# Fitting an antibody to a Eucalyptus KH domain protein

The target is a KH type-2 domain-containing protein from Eucalyptus, possibly represented by just one domain. The site spans a helix, a strand and nearby loops, and the binder is an antibody Fv.

Target sequence: MARKVVIDLMTEDNTRKAKARTIATSAATDVISTRYVGERGTMLEVIAERIEADTVVGKIRKEAKLRDAKLISVGDQN

Starting heavy and light chains: VH: EVQLVQSGAEVKKPGESLKISCKGSGYTFTKYWIGWVRQMPGKGLEWMGIIFPKSSYTRYSPSFQGQVTISADKSITTAYLQWSSLKASDTAMYYCARSMPGIETALQHWGQGTLVTVSS VL: DIVMTQTPLSSPVTLGQPASISCRSSQSLQESANGLDFYWLQQRPGQPPRLLIYEVFIRASGVPDRFSGSGAGTDFTLKISRVEAEDVGVYYCMQGAYDPPTFGGGTKVEIK

The predicted pose of the binder on its target:
């Protein structure tokens, strides 16, 4: 059962968005897909077998310098 | 080390069937997309389609939908590309490629290619 | 389908000099949810393609820092700061922002 996590990156900066996507794919286990969603593409959707959502958000804040990034949702992907 | 080893070159006649293979090793086969790319002689690259082996979910370029079948056998970590009836225009080099995690179009590791020649 | 147009078609370059390859998409990739799904590939003579750059800017593992990618919207560029003999080959851009994914026609880099 895959998990779906949505994180609002709170940025339109393509360089920081790309870094956040890389951080998420490195931090989660068995990542199936990632994509940008939401208005202006500021949210990162991650579908993975295992993902520690709070850990990923923390890494994005620190390593991509996105201090306002926040978790929007965590759920099962059907 | 991630490796994709493809089956050997094929020489076929129009109307014959063919199934070529792409065996993955050095990684967990079910966790990554496998894509197929055609390169006709002296030409560029064409994206044919992709499969996620865990679910067998498959997606094709409209140009190849109904023309080929992409499949995978998880038990032997192998993806396949097959034709039910080859045409001379199917003569090309065919590559399999494994995606980066989570980015299905980011084709990170490539097989060596399989040359398919279809002639009367 | 999104047409990716590369220029130049052929780029003869003196060893050690820079090379620059352009790729233009027939419509902006920025409006796609996957608008950063843009890549550069290298195909050396007789070899399979190799991923050089993904997400417009990011060098794939093992790619030397003399390769850099840039661009947005419809216009993308691959630069090689100092061409080496091993850089000879055909370079392709590729978009994954819209279905189906499509490649540029290729740019041949060669030493003159």

Residues are numbered sequentially along each chain. All structures and outcomes here come from computation, with no affinity measured.

## CDR-L1 and CDR-H3 against the helix and strand

The first mutant has proline in place of light-chain Ala33 and glycine in place of light-chain Asp37. The alanine grazes target Tyr36, while the aspartate forms a salt bridge with target Arg21. Predicted affinity is lower, and the complex cannot be modelled reliably. Losing the charge pair is a plausible cause, though the substitutions are not separated. The starting sequence remains the working design, the best so far and the parent of the next mutant.

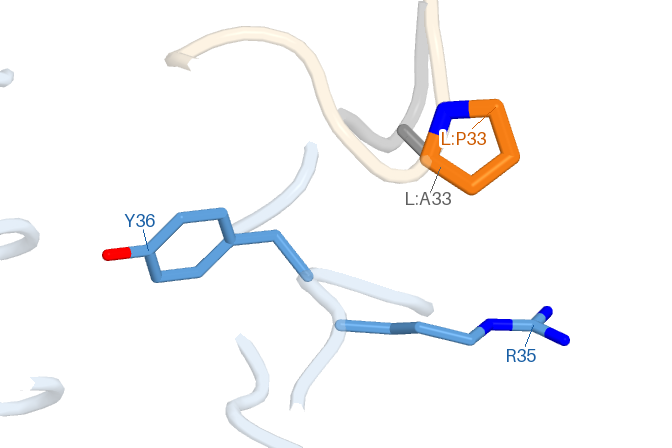
Proline (new, orange) replaces light-chain Ala33 (old, gray) near target Arg35 and Tyr36 (blue). The close-ups each come from a single predicted structure, whose polar contacts are dashed; the text goes by what most predictions agree on, which may be fewer bonds.

Next come leucine in place of heavy-chain Gly102, glutamine in place of heavy-chain Ile103 and phenylalanine in place of light-chain Ala33. The glycine backbone hydrogen-bonds to target Val31 and Thr34, the isoleucine rests against target Arg21, and the alanine brushes target Tyr36. The result is a large predicted loss, with no dependable pose. Glycine lets backbones approach closely, so leucine may crowd the strand, although the other changes could contribute.

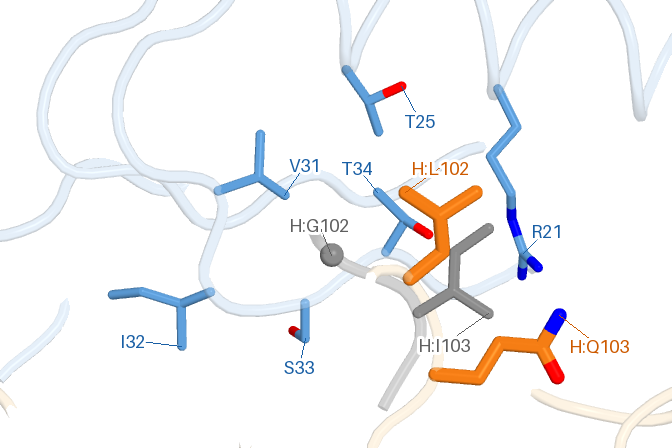
Leucine and glutamine replace heavy-chain Gly102 and Ile103 near target Arg21, Val31 and Thr34.

Serine in place of light-chain Ala33 adds a hydroxyl beside target Tyr36. Predicted affinity is essentially unchanged, so alanine stays. Serine hydrogen-bonds to that tyrosine's backbone through both its own backbone and its side chain, but these bonds may only repay the cost of displacing water.

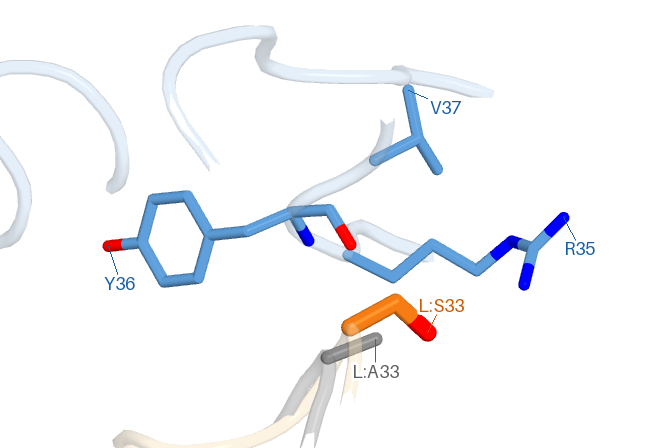
Serine replaces light-chain Ala33 beside target Arg35, Tyr36 and Val37.

Another mutant combines isoleucine in place of heavy-chain Phe52, leucine in place of light-chain Asn34 and isoleucine in place of light-chain Leu36. Originally, the phenylalanine lies against target Ile32, the asparagine skims target Arg21 and Thr34 through Tyr36, and the leucine meets target Asn14, Ala18 and Tyr36. The modelled interface deteriorates sharply. Placement becomes uncertain, so the effects of losing an aromatic ring, removing an amide and moving a branch point cannot be untangled.

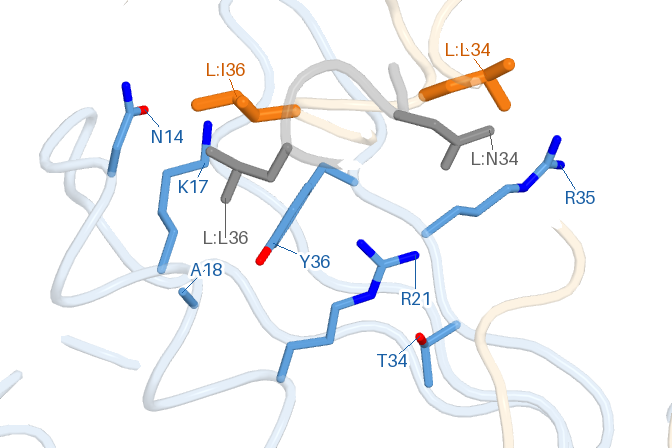
Leucine and isoleucine replace light-chain Asn34 and Leu36 near target Asn14, Arg35 and Tyr36.

Now consider asparagine in place of heavy-chain Gly102, which bonds to the target strand, and phenylalanine in place of light-chain Asn34, which lightly touches it. This pair is predicted to destabilize the complex greatly and yields no reliable pose. Even a polar side chain may be too large at the glycine position, though the added ring could also be responsible.

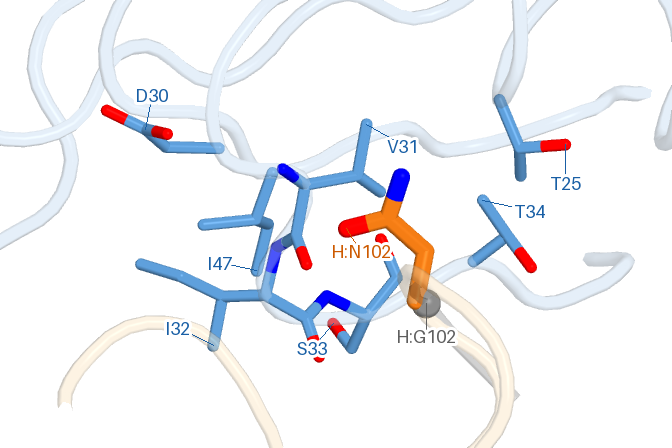
Asparagine replaces heavy-chain Gly102 near target Val31 and Thr34, with the mutant laid onto the working design's pose.

## CDR-L3 and the flanks of the site

Phenylalanine in place of light-chain Tyr98 removes a hydroxyl from a residue with no consistent target contact. Predicted affinity is higher, and this becomes the working design. The phenylalanine makes no lasting contact either, but light-chain Asn34 now lies against target Arg35 and hydrogen-bonds to the backbone of target Tyr36. The benefit is probably indirect, perhaps through how CDR-L1 settles.

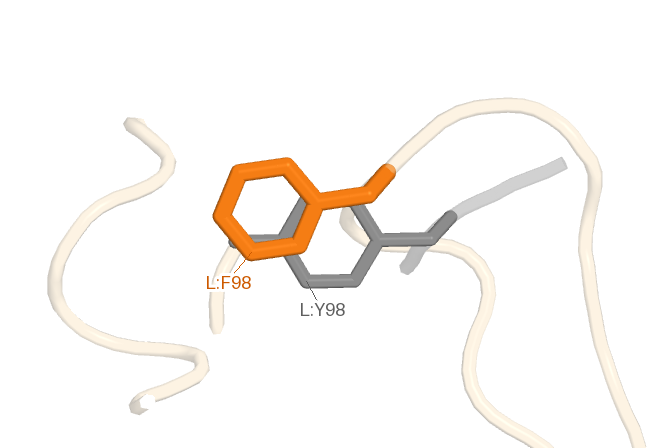
Phenylalanine replaces light-chain Tyr98, with no target residue near enough to draw.

The next mutant carries tyrosine in place of heavy-chain Lys31, and histidine in place of both heavy-chain Lys54 and light-chain Phe57. The lysines form salt bridges with target Asp30 and Glu49, respectively, and the phenylalanine covers target Asn14, Thr15 and Ala18. It is far inferior by the score, and its pose is unresolved. Neither tyrosine nor a mostly neutral histidine supplies lysine's charge, which may explain part of the loss.

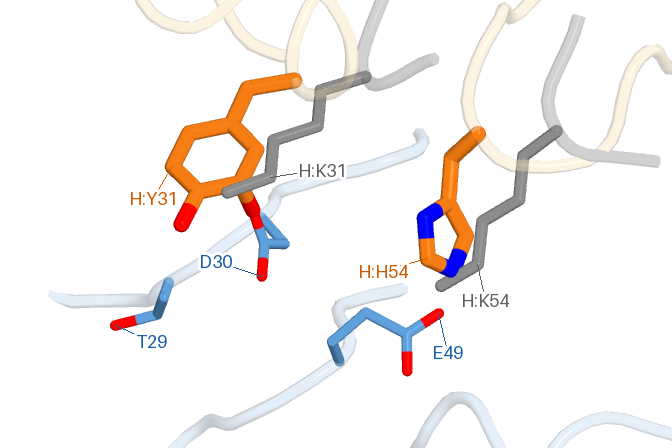
Tyrosine and histidine replace heavy-chain Lys31 and Lys54 near target Asp30 and Glu49.

In CDR-L2, aspartate in place of light-chain Glu55 accompanies histidine in place of light-chain Phe57. The glutamate touches target Ala18, pairs with Arg21 and hydrogen-bonds to Tyr36, while the phenylalanine lies along the helix. A predicted loss follows. Aspartate keeps the Ala18 contact and salt bridge but loses the hydrogen bond, and histidine only grazes target Thr15. Shorter reach and a more polar ring may both matter.

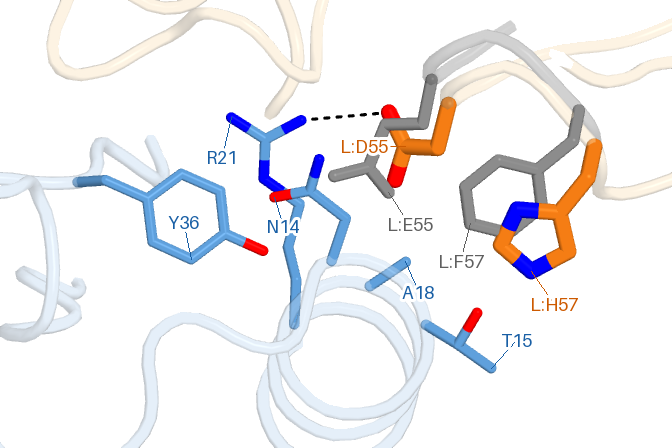
Aspartate and histidine replace light-chain Glu55 and Phe57 near target Thr15, Ala18, Arg21 and Tyr36.

## Around target Arg21 and Tyr36

Leucine in place of heavy-chain Gly102 is now paired with methionine in place of light-chain Ala33. The glycine bonds to target Thr34, and the alanine lightly meets target Tyr36, Val37, Gly38 and Gly41. Predicted affinity is much lower, with no trustworthy pose. Every mutant replacing this glycine fares similarly, suggesting a lack of room, though none changes it alone.

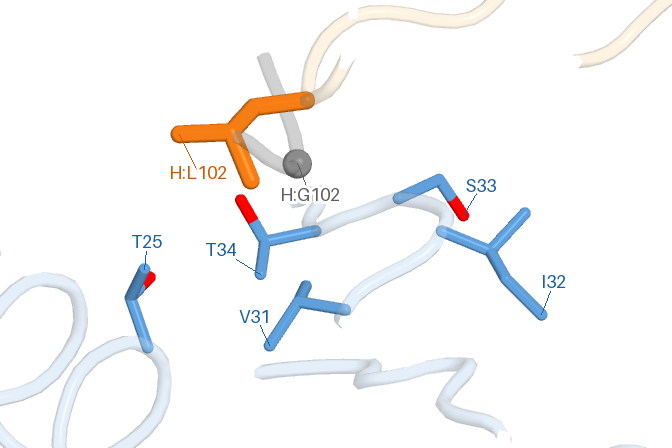
Leucine replaces heavy-chain Gly102 beside target Thr25 and Val31 through Thr34.

Take arginine in place of heavy-chain Ile103, glutamate in place of light-chain Gln30 and proline in place of light-chain Ala33. The isoleucine leans on target Arg21, the glutamine grazes target Asn14, and the alanine skims the strand's end. The modelled interface improves, and all three substitutions join the working design.

The new arginine still lies against target Arg21 despite their like charges. The glutamate has no persistent contact, proline keeps alanine's light touches, and light-chain Glu55 gains packing against target Tyr36. Proline may stiffen the loop, but no substitution can be credited individually. Its acceptance here does point toward the missing aspartate as the first mutant's problem.

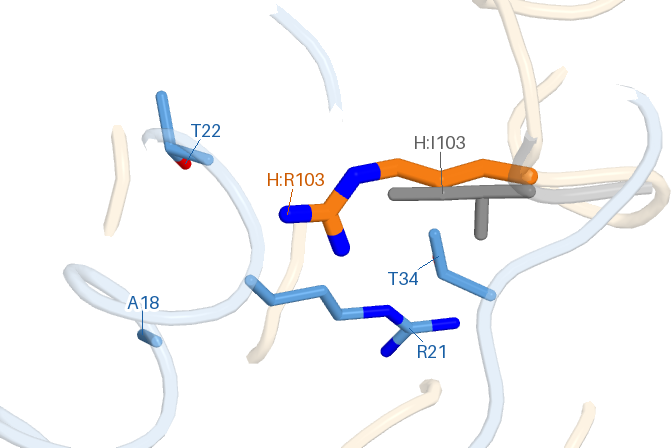
Arginine replaces heavy-chain Ile103 near target Ala18, Arg21 and Thr22.

Proline in place of light-chain Asn34 changes a residue that now nestles against target Arg35 and Tyr36 and bonds to the latter's backbone. The predicted loss is large. Only a faint Tyr36 contact survives there, and a new hydrogen bond from heavy-chain Arg103 to target Thr22 does not compensate. Proline cannot donate a hydrogen bond and may also distort the loop.

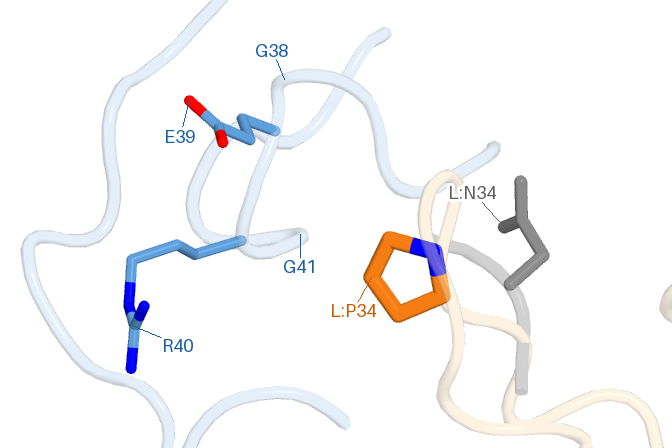
Proline replaces light-chain Asn34 near target Gly38 through Gly41, with the earlier binder laid onto the new pose.

A related mutant has serine in place of light-chain Asn34 and isoleucine in place of light-chain Leu36. The asparagine holds the strand as before, and the leucine contacts target Asn14, Lys17 and Tyr36. Predicted affinity is far lower. Serine merely brushes target Tyr36, and isoleucine loses target Lys17. Light-chain Glu55 and Phe57 lose their packing against target Tyr36 and Ala18, respectively, although heavy-chain Arg103 again bonds to target Thr22. Serine may be too short to replace the amide, and isoleucine's shape may add to the cost.

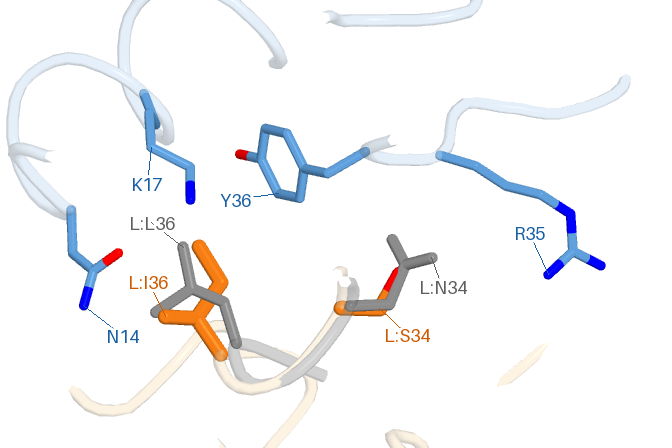
Serine and isoleucine replace light-chain Asn34 and Leu36 near target Asn14, Lys17, Arg35 and Tyr36.

Valine in place of light-chain Pro33 alters the glancing contact with target Tyr36 through Gly38 and Gly41. This is predicted to destabilize the complex, so proline stays. Valine fits more closely against target Tyr36, and the heavy-chain bond to target Thr22 appears, but light-chain Asn34 loses its hydrogen bond to the target backbone. Positioning that neighbour may matter more than extra packing.

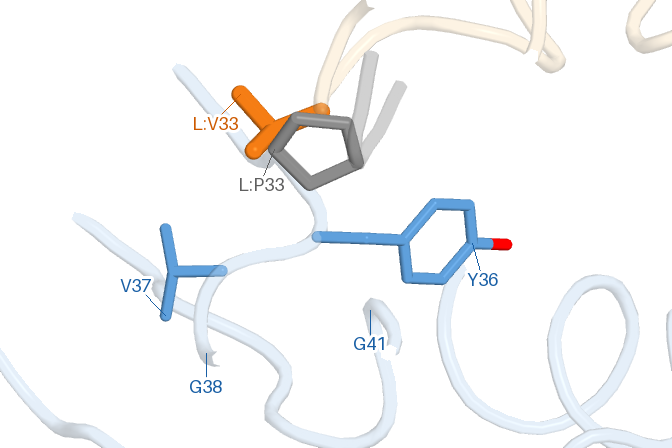
Valine replaces light-chain Pro33 beside target Tyr36, Val37, Gly38 and Gly41.

## The interface rim and the helix face

Aspartate in place of heavy-chain Tyr57 comes with isoleucine in place of light-chain Val56. Neither original residue touches the target consistently. The mutant is superior by the score, and both substitutions enter the working design. The new residues also lack sustained target contacts, so contacts do not explain the gain.

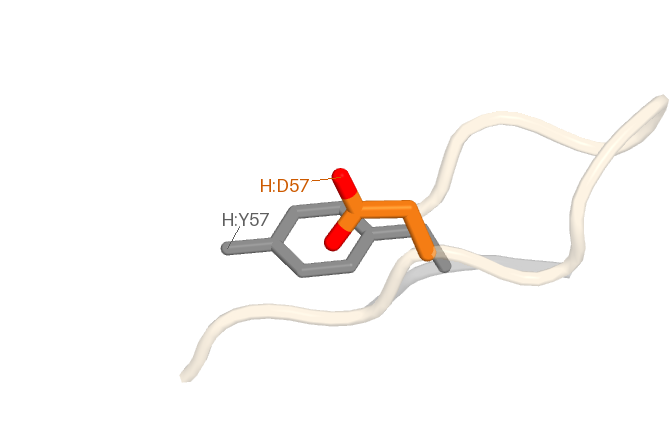
Aspartate replaces heavy-chain Tyr57, with no target residue near enough to draw.

Proline in place of light-chain Asp37 changes a salt-bridge partner of target Arg21. The modelled interface deteriorates greatly, and aspartate is retained. The bridge disappears, light-chain Pro33 loses its packing against target Val37, and light-chain Asn34 loses both its Arg35 packing and its Tyr36 hydrogen bond on the target. Proline probably disturbs the loop as well as removing a charge.

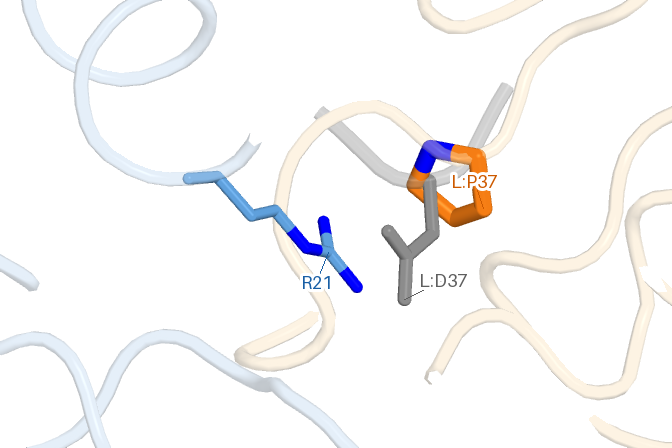
Proline replaces light-chain Asp37 near target Arg21.

## The whole interface

The best design carries heavy-chain Asp57 and Arg103 with light-chain Glu30, Pro33, Ile56 and Phe98. Its predicted affinity is far higher than the starting design's, and its interface is modelled with confidence.

Final sequences: VH: EVQLVQSGAEVKKPGESLKISCKGSGYTFTKYWIGWVRQMPGKGLEWMGIIFPKSSDTRYSPSFQGQVTISADKSITTAYLQWSSLKASDTAMYYCARSMPGRETALQHWGQGTLVTVSS VL: DIVMTQTPLSSPVTLGQPASISCRSSQSLEESPNGLDFYWLQQRPGQPPRLLIYEIFIRASGVPDRFSGSGAGTDFTLKISRVEAEDVGVYYCMQGAFDPPTFGGGTKVEIK

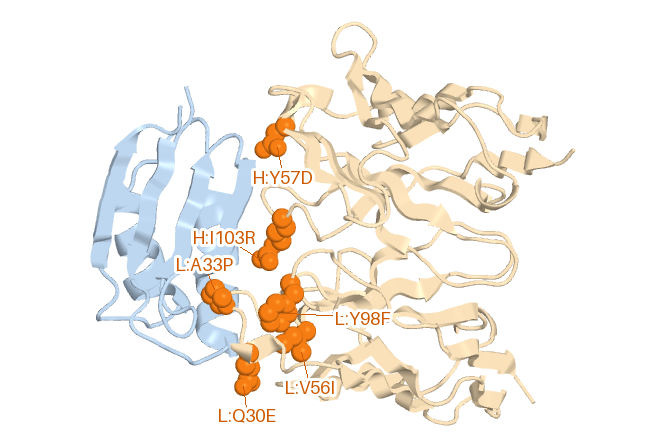
The final complex shows the target in pale blue, the binder in pale orange and the changed side chains as orange spheres.

Along the target strand, the predictions favor glycine at heavy-chain 102, whose backbone bonds to target Thr34, and asparagine at light-chain 34, which bonds to target Tyr36. At the helix, they favor acidic light-chain Asp37 and Glu55 around target Arg21, with hydrophobic light-chain Leu36 and Phe57 alongside. Heavy-chain Lys31 and Lys54 complement target Asp30 and Glu49, while aromatic heavy-chain Phe52 and the untested heavy-chain Trp33 meet target Ile32. Many of these preferences rest on combined substitutions and remain tentative.

The predictions disfavor adding a side chain at heavy-chain 102, removing the charge partners, or disturbing light-chain Asn34. Within CDR-L1, they prefer proline to valine at position 33 but reject it at 34 and 37. Above all, they favor preserving the bonds to the strand and the acids around target Arg21, with change confined largely to the residues surrounding them.